Scientist: A proline in a short loop between two helices marks the site on our target, the insertion element IS150 protein InsJ-like helix-turn-helix domain-containing protein. The binder is a nanobody, numbered sequentially rather than by an antibody scheme.

The target sequence is: MSEATRTRTHAPEVRQRAVEILQEGVGHRALAAELGIPQATARQWARAYAVGGADAVLNAGSHHHTYSYDVKLAVVKDRLENGLTVREAMIKHKIPSESSVKAWCRQYRESGEAALVDKPRGRKPRVKKAE

The starting nanobody is: QVQLQESGGGLVQAGGSLRLSCAASGSTSGILSMGWYRQAPGKQRELVAAINKDGNEAYANSVKGRFTISRDNAANTVYLQMNSLKPEDTAVYYCNVKKYEGGGIITEYWGQGTQVTVSS

Computed backbone of the complex, before any changes:
């Protein structure tokens, strides 16, 4: 009789198994095969591991980090002015979240440096009235 | 629901070969990974080999070069060719299937296990 278990791909036990596999130097394709997860997810975790080690895989998406304006600006400048890739900027500045780096760059391109300042009331779309 | 049918285990002398088979039936759409784990008495269950729909393979270091995994996608069947068997390979071998349900859900199925015994 077959035994069945349902698990979220991003569950702690799946992430822990991923860390164990990645510690052995396994690439994302073999990781995907062993974990039975989409190759894109395995690639994301392998990249997170390369940037921030086990902690980056185990805690990705569950951390709410507040980064200073200066850190965000340095990351954005490295991306947009100094030619670093998103991955390179993550490694240099120890930012475990690829989505954060991408969001800061998008915010900066849309609204300049002011977009990187923390807002106490959360993120409302900035609306300009034409007059 | 996926049902798994394992076959091919048994007793063999060191240096011998065995071929394990595991056929999946039922709701097999979405199976991404098939393979085997093994558990020897007093030890934790460990990966032996796995293969996914894209043909990517994973092996435990202890079996690389001796074991080969393959998959017949049309039959939803996975095979493990075990060559140059050692007494250390003695264990219950469990077929394992991982089905991706979408929405970030994995359903993992286990077979009942087949004994492989390698005599010295």
């Amino acid at each position: 009789m077959s035994e069945a278990t349902r698990t979220r791909t991003h569950a702690p036990e799946v992430r822990q198994r991923a860390v164990e596999i990645l510690q052995e130097g396994v690439g994302h394709r073999a990781l995907a095969a062993e974990l039975g997860i989409p190759q894109a997810t395995a690639r994301q975790w392998a990249r997170a591991y390369a940037v921030g080690g086990a902690d980056a895989v185990l805690n990705a998406g569950s951390h709410h980090h507040t980064y200073s304006y200066d850190v965000k600006l340095a990351v954005v400048k490295d991306r947009l002015e100094n030619g670093l890739t998103v991955r390179e900027a993550m490694i240099k500045h120890k930012i475990p979240s690829e989505s954060s780096v991408k969001a800061w760059c998008r915010q900066y391109r849309e609204s300049g440096e002011a977009a990187l300042v923390d807002k106490p009331r959360g993120r409302k779309p900035r609306v300009k009235k034409a007059e | 629901q996926v049902q798994l049918q394992e076959s091919g285990g048994g007793l063999v002398q060191a240096g011998g070969s065995l071929r394990l088979s595991c056929a999946a039936s039922g709701s097999t759409s979405g199976i991404l990974s098939m393979g085997w784990y093994r558990q020897a008495p007093g030890k934790q269950r460990e990966l032996v080999a796995a293969i996914n729909k894209d043909g990517n393979e994973a092996y435990a270091n202890s079996v690389k070069g001796r074991f080969t995994i393959s998959r017949d996608n049309a039959a939803n069947t996975v095979y493990l060719q075990m060559n140059s068997l050692k007494p250390e390979d003695t264990a219950v071998y469990y077929c394992n299937v991982k089905k991706y349900e979408g929405g970030g859900i994995i359903t993992e199925y286990w077979g009942q296990g087949t004994q492989v015994t390698v005599s010295s």

Colleague: Every structure and binding outcome here comes from computation rather than experiment. All replacements are in the binder, and each design is built on and compared with the baseline, the best design so far.

Scientist: The starting nanobody has no reliable pose, so its contacts are unknown. Does p.Lys98Arg, in CDR3, weaken the interaction?

Colleague: Yes, it is predicted to weaken it. Arginine keeps the positive charge, but the pose remains uncertain, so no contact explains the loss.

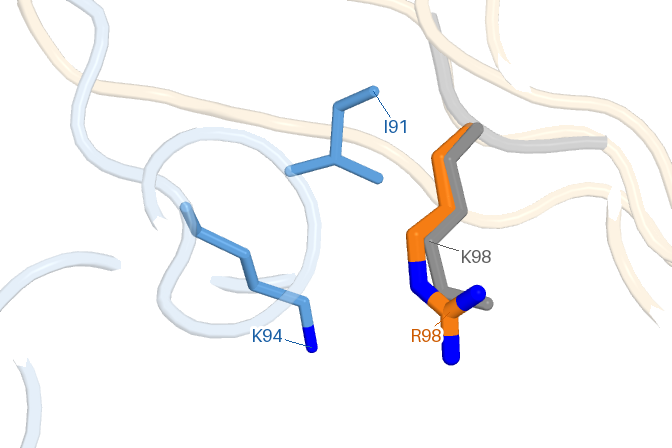
Binder p.Lys98Arg near target Ile91 and Lys94, with the old binder laid onto the new pose, the old side chain gray, the new one orange and target residues blue. Each close-up shows one of several predicted models, with close polar atoms joined by dashes; only those that persist from model to model count as bonds in the text.

Scientist: In what direction, if any, would p.Asn52Glu/p.Gly104Thr, in CDR2 and CDR3, move binding?

Colleague: Downward, in the prediction. Again there is no trustworthy pose, and neither replacement can be singled out.

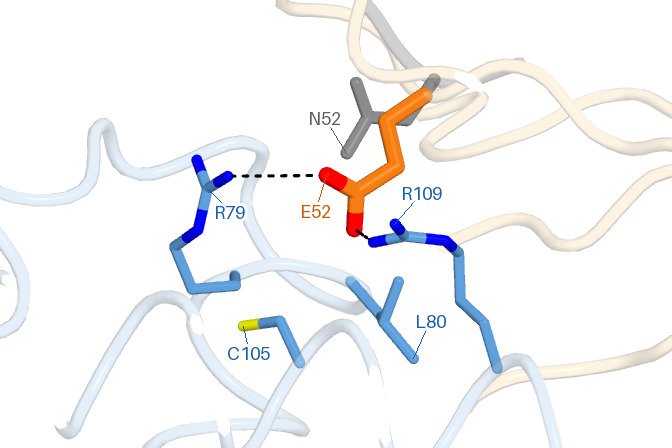
Binder p.Asn52Glu near target Arg79, Leu80, Cys105 and Arg109, with the old binder laid onto the new pose.

Scientist: What would you expect p.Lys98Phe/p.Glu108Thr, both in CDR3, to do to binding?

Colleague: Probably weaken it. Two charges disappear, but the model cannot place this design either, so the cause is unclear. The starting nanobody remains the baseline.

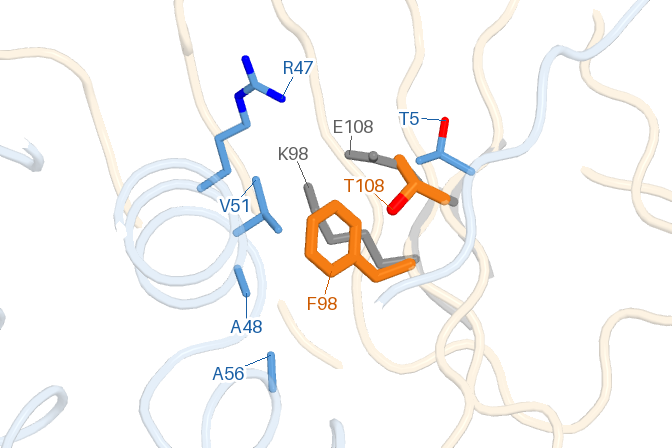
Binder p.Lys98Phe/p.Glu108Thr near target Thr5, Arg47, Ala48 and Val51, with the old binder laid onto the new pose.

Scientist: Does p.Asn56Gly, in CDR2, improve complementarity at the interface?

Colleague: Yes, predicted binding improves greatly, and this becomes the baseline. A credible pose appears, with binder Gly56 just grazing target Arg29 and Ala33. Losing the side chain may let CDR2 approach that helix, or glycine may allow a more suitable turn.

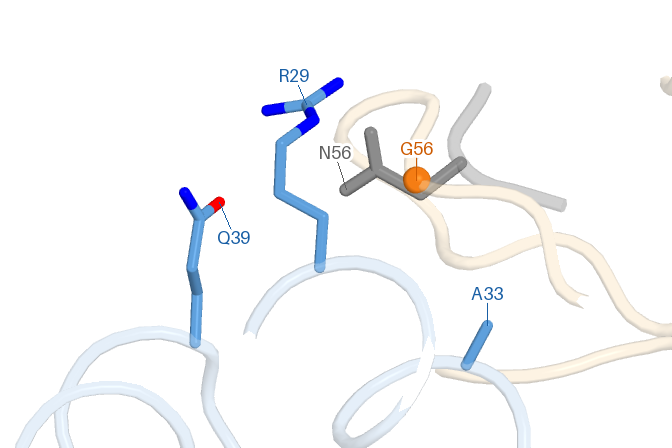
Binder p.Asn56Gly beside target Arg29, Ala33 and Gln39.

Scientist: In CDR3, Gly102 has no consistent target contact, while Ile105 rests against target Arg6. Is the binder worse after p.Gly102Pro/p.Ile105Trp?

Colleague: No, it is predicted to bind better, and both replacements are kept. Binder Trp105 spreads across target Arg6, Thr7 and Arg8, while binder Thr107 loses its packing against that Arg6. The broad ring may cover the strand better, or proline may stiffen the loop; this design cannot separate them.

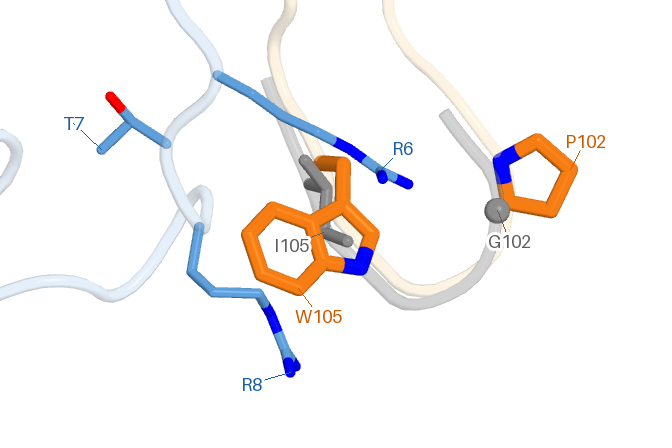
Binder p.Gly102Pro/p.Ile105Trp with target Arg6, Thr7 and Arg8.

Scientist: Besides that tryptophan contact, CDR3 has Tyr100 against target Thr9 and Pro38. Does p.Tyr100Gly/p.Trp105Ile weaken the interaction?

Colleague: No, the modelled interaction is essentially unaffected, and the baseline stays. Binder Gly100 makes no lasting contact, binder Ile105 reaches target Arg6 and Arg8, and binder Ile106 leaves target Ile37. Binder Thr107 regains target Arg6, perhaps compensating. Neither aromatic ring seems essential.

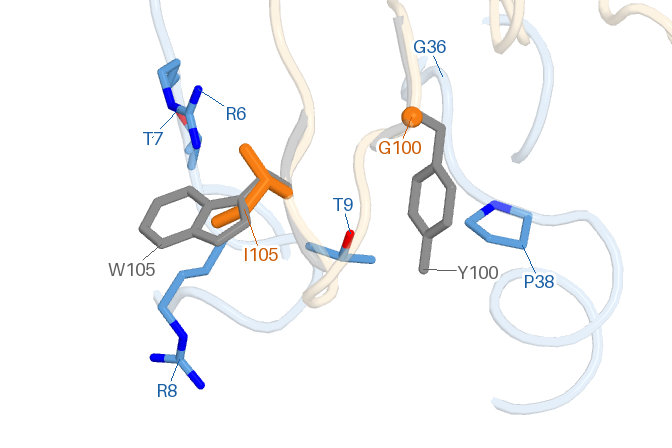
Binder p.Tyr100Gly/p.Trp105Ile with target Arg6 through Thr9, Gly36 and Pro38.

Scientist: Leu32, in CDR1, lies against target Gly36, Ile37 and Pro38, and binder Tyr100 still meets target Thr9 and Pro38. Which way, if any, would p.Leu32Asn/p.Tyr100Leu move binding?

Colleague: Upward, by the prediction, so both join the baseline. Binder Asn32 hydrogen-bonds to the backbone of target Gly36 and Ile37. Binder Leu100 keeps the contact with target Pro38, while binder Ile106 loses target Ile37. An amide plausibly suits the loop's exposed backbone, which leucine's side chain cannot hydrogen-bond to, but its contribution is not isolated.

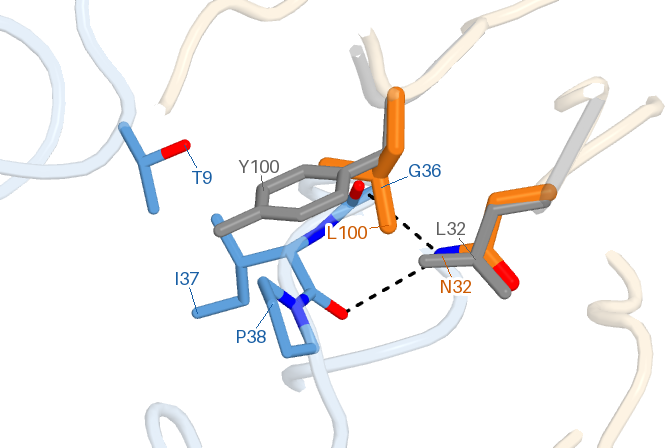
Binder p.Leu32Asn/p.Tyr100Leu with target Thr9, Gly36, Ile37 and Pro38.

Scientist: Binder Asn52 sits against target Ala33. What should p.Asn52Asp do to binding strength, if anything?

Colleague: Probably nothing, the prediction says, so it is not kept. Aspartate retains that contact and adds a hydrogen bond to target Gln39. The cost of partly burying a charge may cancel the gain.

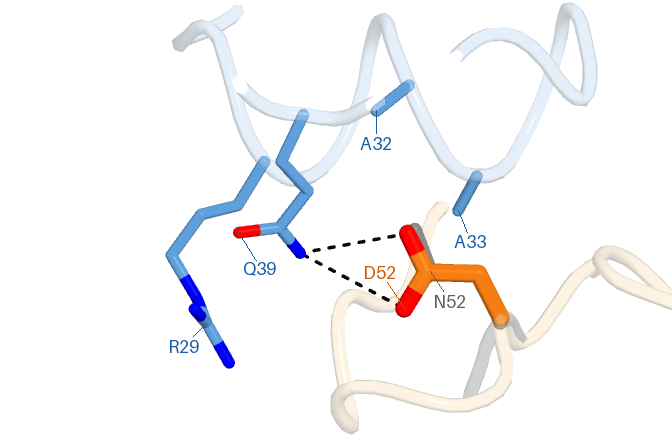
Binder p.Asn52Asp with target Arg29, Ala32, Ala33 and Gln39.

Scientist: Gly55, in CDR2, only brushes target Arg29. Does p.Gly55Arg improve the fit?

Colleague: No, computed binding is about the same, and glycine stays. The new arginine also only brushes target Arg29, so it probably points toward solvent.

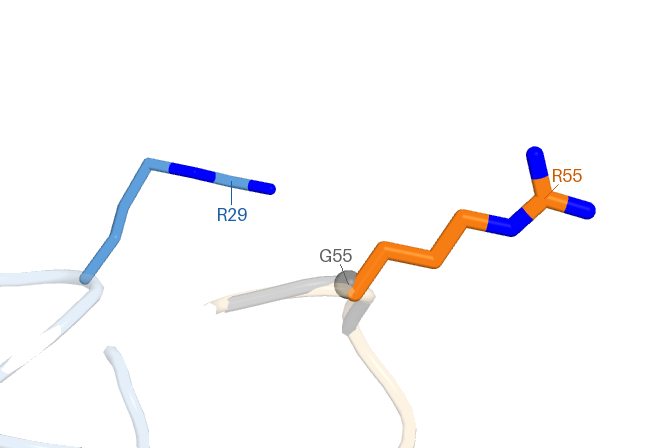
Binder p.Gly55Arg beside target Arg29.

Scientist: Binder Trp105 covers target Arg6, Thr7 and Arg8. Is the binder worse than the baseline after p.Trp105Ile alone?

Colleague: No, it is predicted to bind about the same. Isoleucine contacts both arginines, and binder Thr107 again settles against target Arg6. Tryptophan stays, but the smaller hydrophobic residue seems sufficient, which cautions against crediting the earlier gain to the ring.

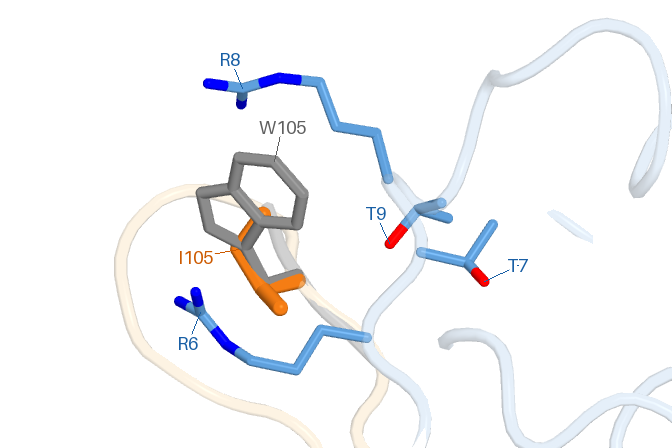
Binder p.Trp105Ile along target Arg6 through Thr9.

Scientist: Ser33, in CDR1, hydrogen-bonds to the backbone of target Ala33, and Thr107, in CDR3, skims target Ala4, Thr5 and Arg6. Does p.Ser33Pro/p.Thr107Asp weaken the interaction?

Colleague: Yes, the predicted interaction is far weaker, and the design is dropped. No reliable pose remains. Proline removes the hydroxyl and the backbone amide hydrogen and may distort CDR1, though the aspartate could also be responsible.

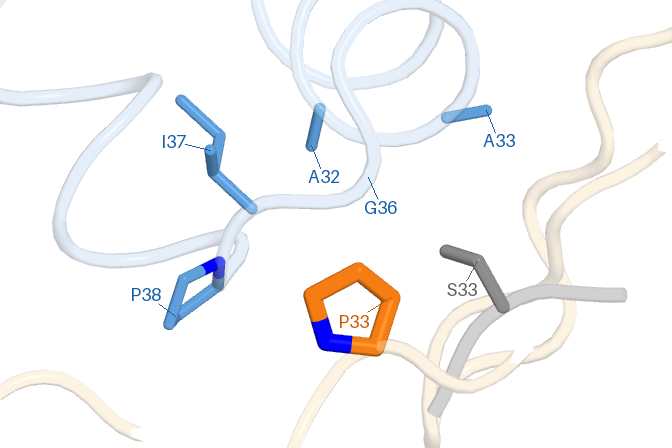
Binder p.Ser33Pro with target Ala32, Ala33 and Gly36 through Pro38.

Scientist: Given those light contacts of binder Thr107, in what direction, if any, would p.Thr107Ser move binding?

Colleague: Predicted binding stays put, as does the baseline. Serine still skims target Thr5 and Arg6, suggesting that threonine's methyl group adds little.

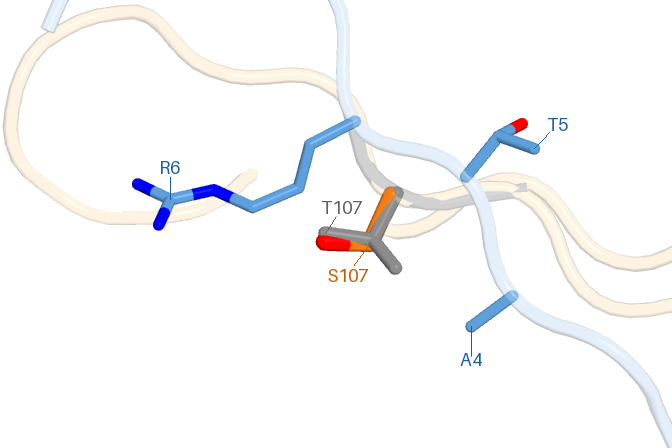
Binder p.Thr107Ser beside target Ala4, Thr5 and Arg6.

Scientist: Asp54, in CDR2, leans on target Gln39, and the backbone of binder Gly104 hydrogen-bonds with target Thr9. What would you expect from p.Asp54Tyr/p.Gly104Leu?

Colleague: Probably no change in modelled binding, so neither is kept. Tyrosine still meets target Gln39. Leucine preserves the backbone pairing with target Thr9 but trades further hydrogen bonding there for packing. Binder Asn52 gains a hydrogen bond to target Gln39, and binder Trp110 now contacts target Glu3. The gains and losses may simply balance.

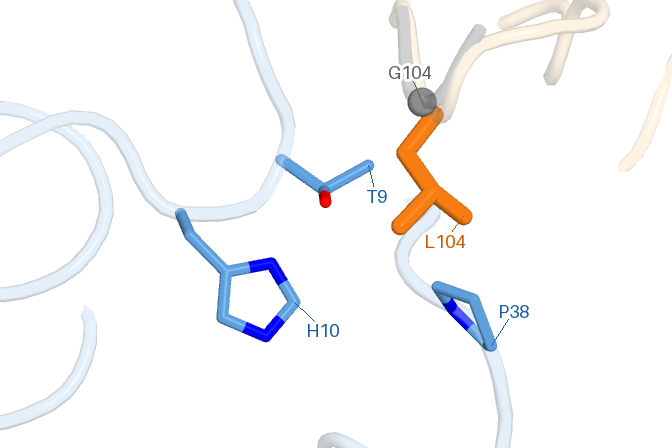
Binder p.Gly104Leu with target Thr9, His10 and Pro38.

Scientist: Back at binder Asn52, against target Ala33, does p.Asn52Arg improve complementarity?

Colleague: No, predicted binding worsens, and asparagine stays. Arginine contacts target Ala32, Ala33 and Gln39 and hydrogen-bonds to the backbone of target Ile37, so the contacts alone do not explain the loss. Since aspartate is tolerated, bulk or positive charge may be the problem.

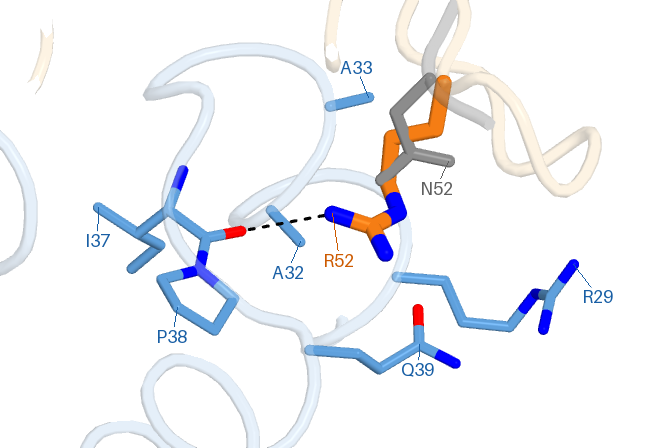
Binder p.Asn52Arg with target Arg29, Ala32, Ala33 and Ile37 through Gln39.

Scientist: Binder Lys98 now hydrogen-bonds to the backbone of target Glu34 and lies along target Leu35 and Gly36. Is the binder worse after p.Lys98Glu?

Colleague: Yes, it is predicted to bind far worse, so lysine stays. The pose becomes uncertain. A helix's C-terminal end exposes carbonyl oxygens, which would suit lysine and repel glutamate. Arginine's earlier loss, though in a design without a reliable pose, suggests shape matters as well as charge.

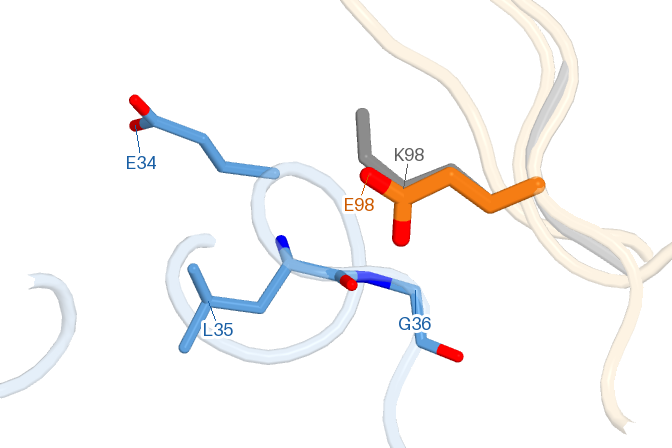
Binder p.Lys98Glu with target Glu34, Leu35 and Gly36, the variant laid onto the earlier design's pose.

Scientist: Binder Gly55 grazes target Arg29, and binder Leu100 rests on target Pro38. Does p.Gly55Leu/p.Leu100Arg weaken the interaction?

Colleague: Yes, greatly, according to the prediction, and neither is kept. Both positions retain their partners, so contacts do not explain it. Because binder position 55 tolerates arginine, I suspect the new charge against target Pro38, but the leucine at 55 is not ruled out.

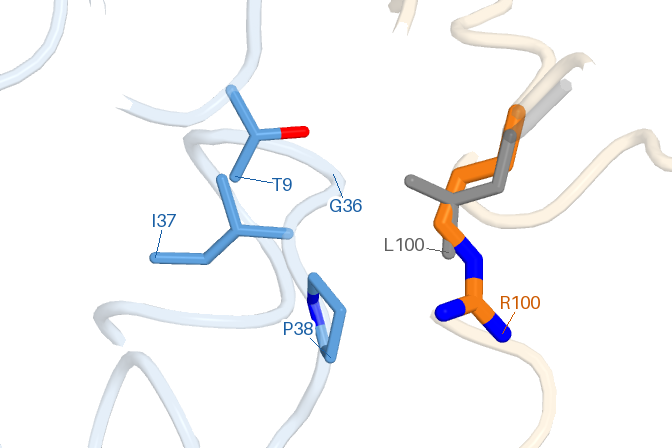
Binder p.Leu100Arg with target Thr9, Gly36, Ile37 and Pro38.

Scientist: Which design comes out best overall?

Colleague: The one carrying p.Leu32Asn/p.Asn56Gly/p.Tyr100Leu/p.Gly102Pro/p.Ile105Trp. It has a confidently modelled interface and is predicted to bind far better than the start.

Its sequence is: QVQLQESGGGLVQAGGSLRLSCAASGSTSGINSMGWYRQAPGKQRELVAAINKDGGEAYANSVKGRFTISRDNAANTVYLQMNSLKPEDTAVYYCNVKKLEPGGWITEYWGQGTQVTVSS

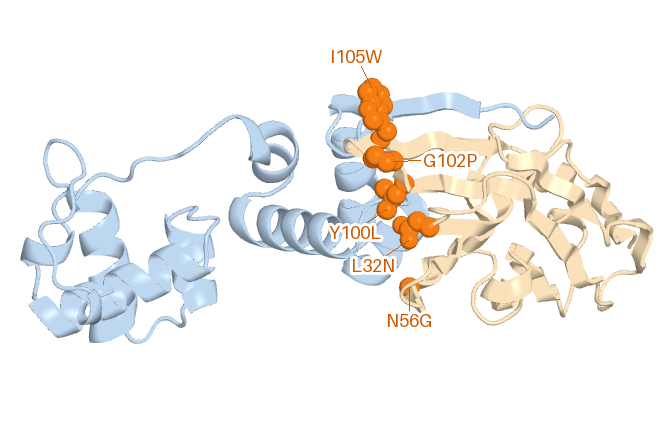
The whole final complex, with the target pale blue, the binder pale orange and side chains that differ from the start as orange spheres.

Scientist: So what does this target want from a binder?

Colleague: The predictions favor partners for its exposed backbone. Binder Gly104, Ile106 and Glu108 pair backbone to backbone with target Thr9, Thr7 and Thr5, respectively, while tryptophan or isoleucine at binder position 105 covers the strand's arginines. At the helix end and loop, binder Asn32, Ser33 and Lys98 supply hydrogen bonds to the target backbone, and uncharged binder Leu100 meets target Pro38.

Against the helix, they favor compact residues: above all glycine at binder position 56, with asparagine or aspartate at 52. Binder Leu47, Ala50 and Ala58 complete that face, though none is varied.

They disfavor arginine at binder position 52, and glutamate or arginine at 98. Proline at 33, aspartate at 107, leucine at 55 and arginine at 100 also deserve caution, although each appears only as half of a pair with far worse predicted binding.